# Reshaping a nanobody interface, swap by swap

The target is a DUF1643 domain-containing protein from Actinomycetes.

Target sequence: MPTASRRTLVAVLANPPLTDGKRTLRRVALAVELLGFDDVAVANLFSVPSHRTDAITELGAAEDGWLAARESLETCLGAGDGVLLAYGATSPSGEARVQFRQQVAWLQHRITAQDLPTWHVGDGPRHPSRWQRWTYRAHPDVPFAQALRDSLVPVQVDYVWPATRFERASRGDKTPLGRANSKAQRVEKIDVQAQAN

Starting nanobody, numbered sequentially along the chain: QVQLVESGGGLVQPGGSLRLSCAASGSLGIVLTVGWYRQAPGEQRESVASMLLSGITKYADSVKGRFTISRDNAKNTVALQMNSLKPEDTAVYYCHARIYRSGRNYDYWGQGTQVTVSS

Here is the predicted structure of the unmutated complex.
Amino acid sequence: MPTASRRTLVAVLANPPLTDGKRTLRRVALAVELLGFDDVAVANLFSVPSHRTDAITELGAAEDGWLAARESLETCLGAGDGVLLAYGATSPSGEARVQFRQQVAWLQHRITAQDLPTWHVGDGPRHPSRWQRWTYRAHPDVPFAQALRDSLVPVQVDYVWPATRFERASRGDKTPLGRANSKAQRVEKIDVQAQAN
Amino acid sequence: QVQLVESGGGLVQPGGSLRLSCAASGSLGIVLTVGWYRQAPGEQRESVASMLLSGITKYADSVKGRFTISRDNAKNTVALQMNSLKPEDTAVYYCHARIYRSGRNYDYWGQGTQVTVSS
């Protein structure tokens, strides 16, 4: 059904939580309000849930989980009015790093093609579990909400995907195109993996 | 699967009040957004009031100060208190929820409840 006057922010996290993830999503909802959006949709770079700090390094070595996430990413980006990059500032290691870099490049291409305004917290696509620590260090004398407002910065996303590279990436080609970035983190319980650096 | 059921609509005179209620049942995930839309005949459906997971509320300018959205998490209900009603508030009111479950977003809509403001 058509709707009027509602702007949606697409929050891109690393992967789904095995538990509820409510604390992470409450922080995302605060960023939605601070950026002036009315609604939120949540998408993930990688489709497979995890509860271990290094699980994406193991589970993300194969292309399957990355490719499976693209339908949801496309749907969310197509219906969205802006993007919050929150999948973590640290890339996985090993074979998963190649897949991660390809996925980030693919995402950047889609954002560029749709000319979507984009933000992240601080100096990279920091996972929400790291926002309080980051903002406390950057803005130590103000409440978290104000510090977060001051740390949400626009991001220039400008990427052109080569036709042969995109075709090979969708078939599991291991040759990366873009910069890798990190894995998901869950704030409440176990997720320190994404932002060890 | 989630079901949303609205209640509380009806006929009221200008200046009157109504309280809409929306009861949610089923396999609830995390409710990212919940709120109310309305649609008058021949018009597009518009957002009236919403509440994000954080508790932050948003209102259309035309209802600000007159309508209040509230949530009862124990009963899985969302209410819209509508005061100082005007004829232009006449519409079918729909409950909406966006739910995040198993890594995916789902939008659910109620069937709607008619609100008529007329002398």

All structures and effects described here come from a structural model, so they are plausible predictions that no experiment has checked.

## Leucines in CDR1 and CDR2

The first candidate is L32V's and L53's joint test: L32→V + L53→G. The binder's L32 rests against target V40 and V42, while its L53 lies across K22, L25 and R26 on a target helix. The pair is strongly disfavored by the calculation. V32 reaches only V40, and G53 makes no lasting contact. Lost nonpolar surface is the likely cost, though neither swap can be blamed alone. The starting design remains the template, the best design so far.

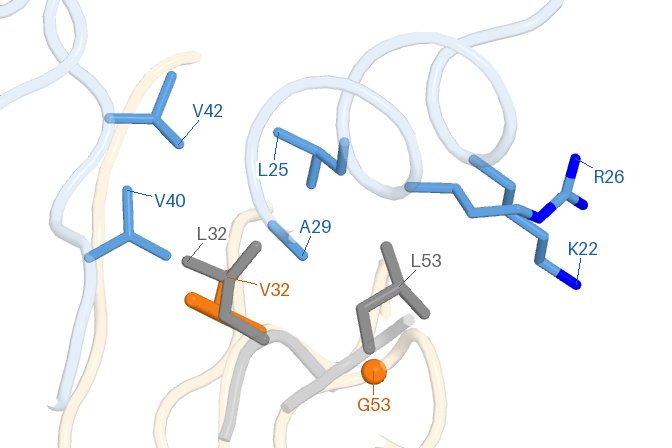
L32→V + L53→G near target K22, L25, R26, A29, V40 and V42, with old side chains in gray, new ones in orange and target residues in blue. The close-ups each come from a single predicted structure, whose polar contacts are dashed; a bond that most other predictions lack is treated as absent in the text.

L32→F changes only the leucine that meets V40 and V42. It is expected to reduce affinity sharply. The ring keeps both valines and adds target L25, but binder S54 loses touch with target A29. Perhaps the bulkier group unsettles the fit nearby.

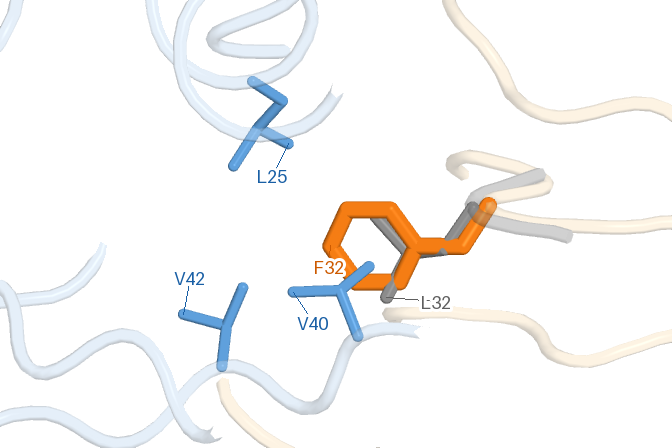
L32→F beside target L25, V40 and V42.

## CDR3 at the target strand

The binder's R98 forms a salt bridge with target D39 and a hydrogen bond to the backbone of V40. With R98→A, the predicted effect is positive. Alanine makes no steady contact, and binder T33 eases away from D39, while binder S50 gains a hydrogen bond to target R6. Removing a long side chain that is costly to bury may let its neighbors settle better. This candidate becomes the template.

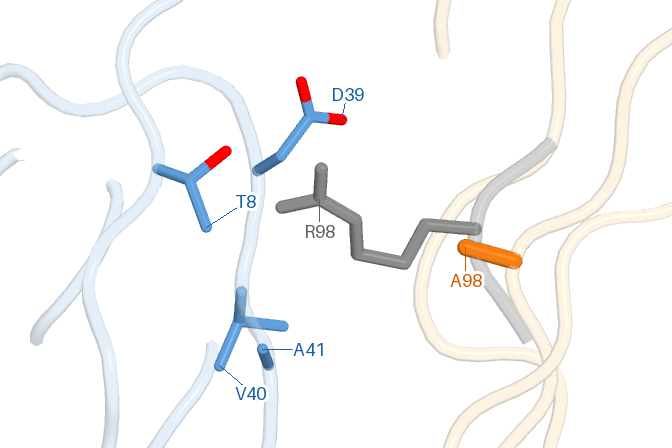
R98→A with target T8, D39, V40 and A41.

## Around the edges of the contact

I56→G removes a CDR2 side chain that leans on target E33. The swap is predicted to be very harmful to this template, and the model finds no convincing way to dock the nanobody. Glycine may loosen the loop, but one lost contact hardly explains so large an effect.

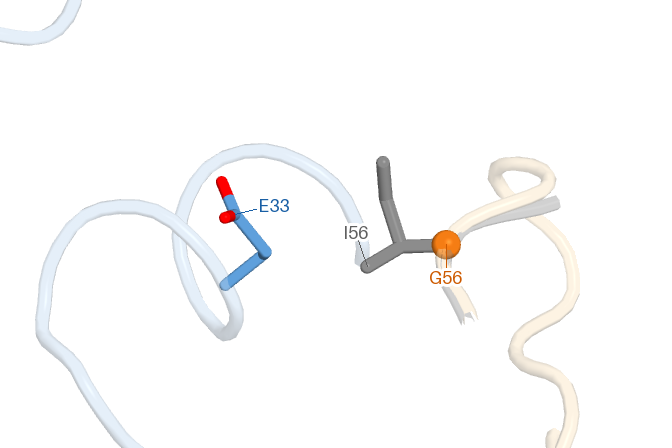
I56→G near target E33, with the variant laid onto the earlier pose.

In CDR1, T33 now only grazes target R6, D38, D39 and V40. The calculation strongly disfavors T33→V, which yields no reliable binding arrangement. Valine is nearly the same shape as threonine, so the hydroxyl probably matters among these charged neighbors.

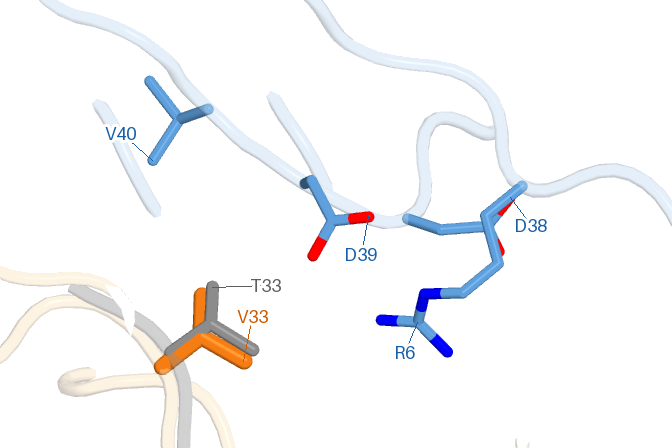
T33→V near target R6, D38, D39 and V40, overlaid on the earlier pose.

N105→R replaces a CDR3 residue that sits against target A41 and V42 and hydrogen-bonds to the V42 backbone. The predicted effect is strongly negative, again with no trustworthy pose. A short amide suits the exposed edge of a strand, and arginine is probably too long to do the same job.

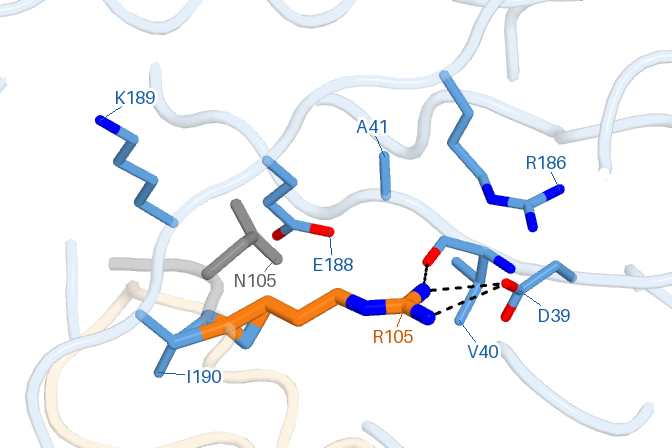
N105→R with target D39, V40 and A41 and the more distant sequence stretch R186, E188, K189 and I190.

The binder's I30 touches target G21, K22 and L25. I30→Q is predicted to be harmless, with no real gain. Glutamine meets D20, K22 and L25, while binder L32 slips off V42. This partly polar spot seems to accept either kind of side chain. The template keeps isoleucine.

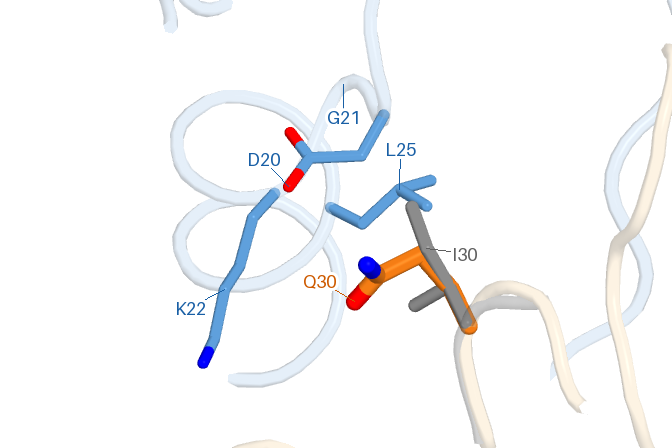
I30→Q beside target D20, G21, K22 and L25.

## The loops and the overall pose

V34→A + R104→L alters two binder residues that have no regular contact with the target. Affinity is expected to stay about the same. The nanobody shifts, with L104 just brushing target S72 and A34 still making no steady contact. Neither appears to add useful surface, and neither is carried forward.

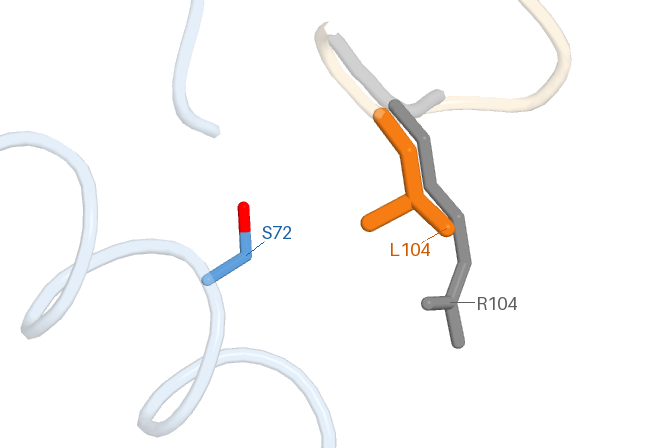
R104→L near target S72.

L32→I + G103→D changes the leucine on target V40 and V42 along with a CDR3 glycine that skims P16 and N44. A large loss of affinity is predicted. The binder moves, leaving I32 in faint contact with target A29 and D103 without a stable partner. Framework residues Y37 and S47 also lose their hydrogen bonds to target R6. Either the differently branched side chain or the new charge could be responsible.

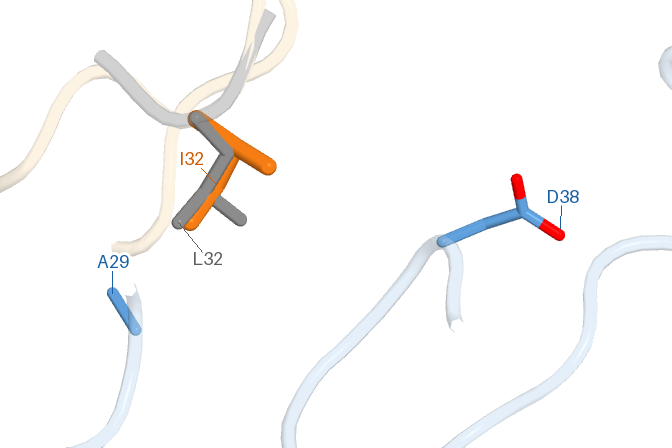
L32→I near target A29 and D38, with the old binder laid onto the new pose.

In CDR2, L52 lies against target V32. The predicted effect of L52→K is neutral. Lysine rests on target E33 instead, but in a different overall pose, so this says little about how it would fit the existing interface. The template retains leucine.

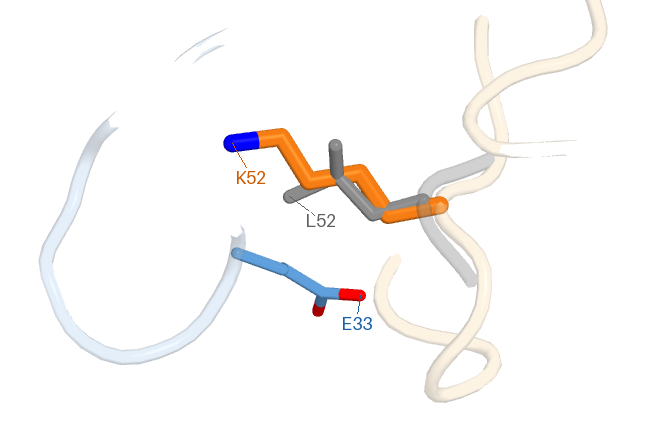
L52→K near target E33, with the old binder superimposed on the new pose.

## CDR1 and the charged patch

I30→V + V34→E pairs a swap at the binder residue touching G21, K22 and L25 with one at a position lacking steady target contact. Together they are expected to enhance affinity. V30 meets target D20, K22 and L25, E34 finds no lasting partner, and binder L32 lets go of V42. Glutamine at position 30 gave the same pattern without a benefit, so these contacts do not explain the gain or show which swap earns it. Both join the template.

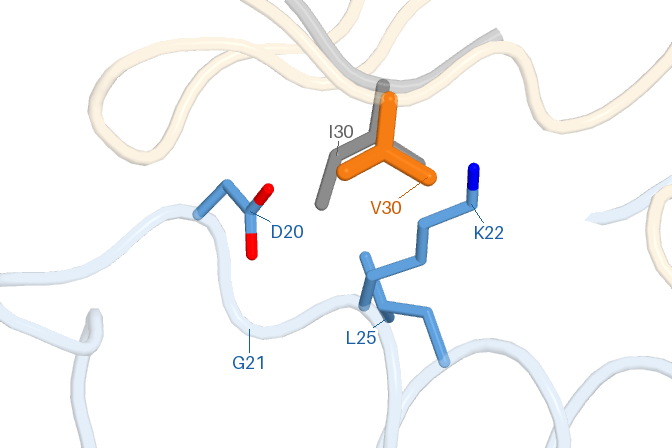
I30→V beside target D20, G21, K22 and L25.

T33→V returns on this updated template, where threonine still lightly touches target R6, D38, D39 and V40. It is predicted to be very harmful here too, and no dependable pose emerges. The repeat supports the idea that this position needs its hydroxyl.

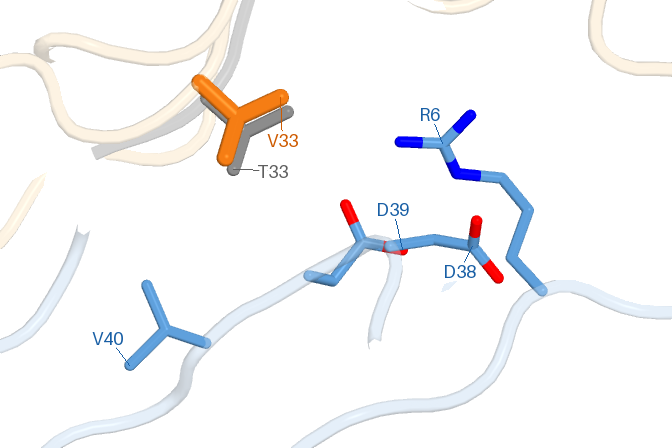
T33→V on the updated template, laid onto the earlier pose near target R6, D38, D39 and V40.

T33→R puts a long, positive side chain among those same four target residues. The calculation disfavors it heavily. R33 forms a salt bridge with D39, but also comes close to the positive R6. Binder S50 loses its hydrogen bond to R6, S47 no longer presses against it, and N105 loosens from target V42. Repulsion and crowding likely outweigh the new bridge. Taken with valine, this suggests a site for something both small and polar.

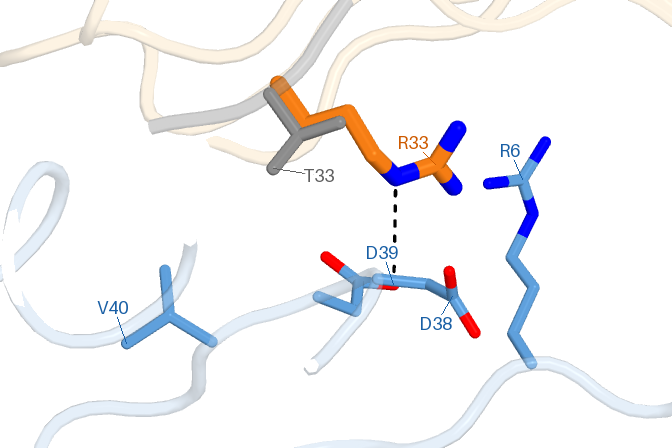
R33, from T33→R, among target R6, D38, D39 and V40.

## CDR2 between R6 and the helix

S50→Y replaces the binder serine that hydrogen-bonds to target R6. The predicted effect is negative, and large. Tyrosine lies against R6 and D38 and hydrogen-bonds to D38, while binder T33 engages D39. However, neither position 50 nor S47 now hydrogen-bonds to R6. The ring seems to disrupt a polar network worth more than the contacts it adds.

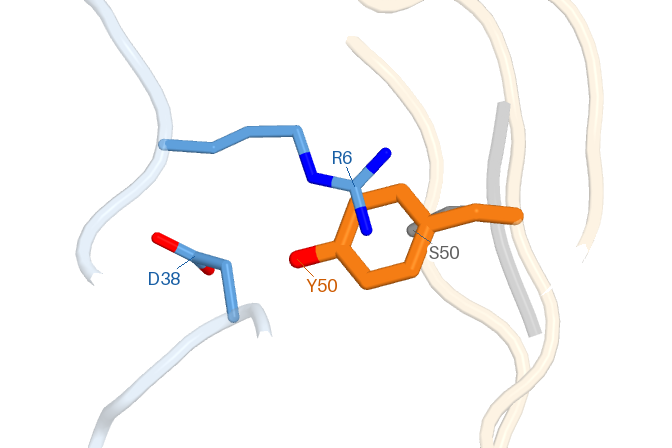
S50→Y beside target R6 and D38.

I56→G is tried again, now with V30 and E34 in the binder and with I56 still leaning on target E33. This time it is favored by the calculation. Glycine scarcely reaches E33, but its neighbors gain contacts: L53 with target K22, S54 with L30, and K58 with the backbone of G36 through a hydrogen bond. Extra room or flexibility may help CDR2 settle against the helix. Since the same swap fared badly before, the benefit apparently depends on the rest of the binder, in a way the contacts do not explain. The swap is kept.

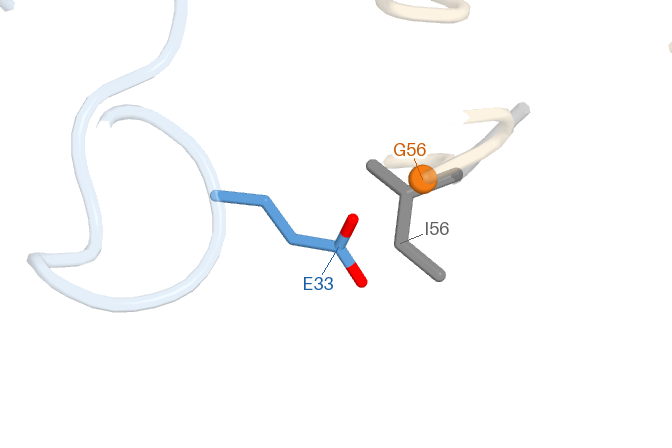
I56→G on the updated template, near target E33.

## What the target wants

The best design overall carries I30→V + V34→E + I56→G + R98→A. It has a confidently modelled interface and is strongly favored over the start by the calculation.

Final sequence: QVQLVESGGGLVQPGGSLRLSCAASGSLGVVLTEGWYRQAPGEQRESVASMLLSGGTKYADSVKGRFTISRDNAKNTVALQMNSLKPEDTAVYYCHAAIYRSGRNYDYWGQGTQVTVSS

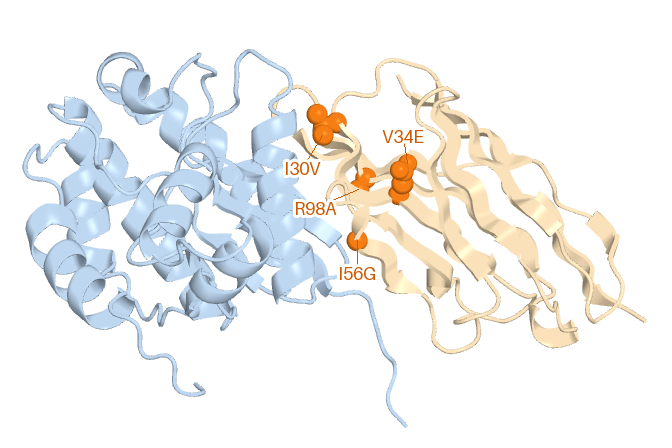
The final complex, with the target in pale blue, the binder in pale orange and side chains that differ from the start as orange spheres.

The predictions favor a nonpolar center built around target L25, V40 and V42. Binder L32 and L53 supply leucines there, and every candidate altering either fares much worse, though only L32→F was tested alone. Y100, never varied, covers L25 and V42 and hydrogen-bonds to target N44. Beside it, the short amide of N105 is preferred for meeting the V42 backbone.

Around target R6, the model favors hydroxyl groups: Y37, S47 and S50 hydrogen-bond to it, with T33 nearby and K58 pairing with target D38. Bulk at position 50 is best avoided, as are valine and arginine at 33. A salt bridge to target D39 is no advantage in itself, since arginine is disfavored at both 33 and 98.

Binder position 30 looks more forgiving, and the best design pairs valine there with E34. Glycine at 56 is predicted to help only in that background, so it needs checking again whenever the surrounding sequence changes.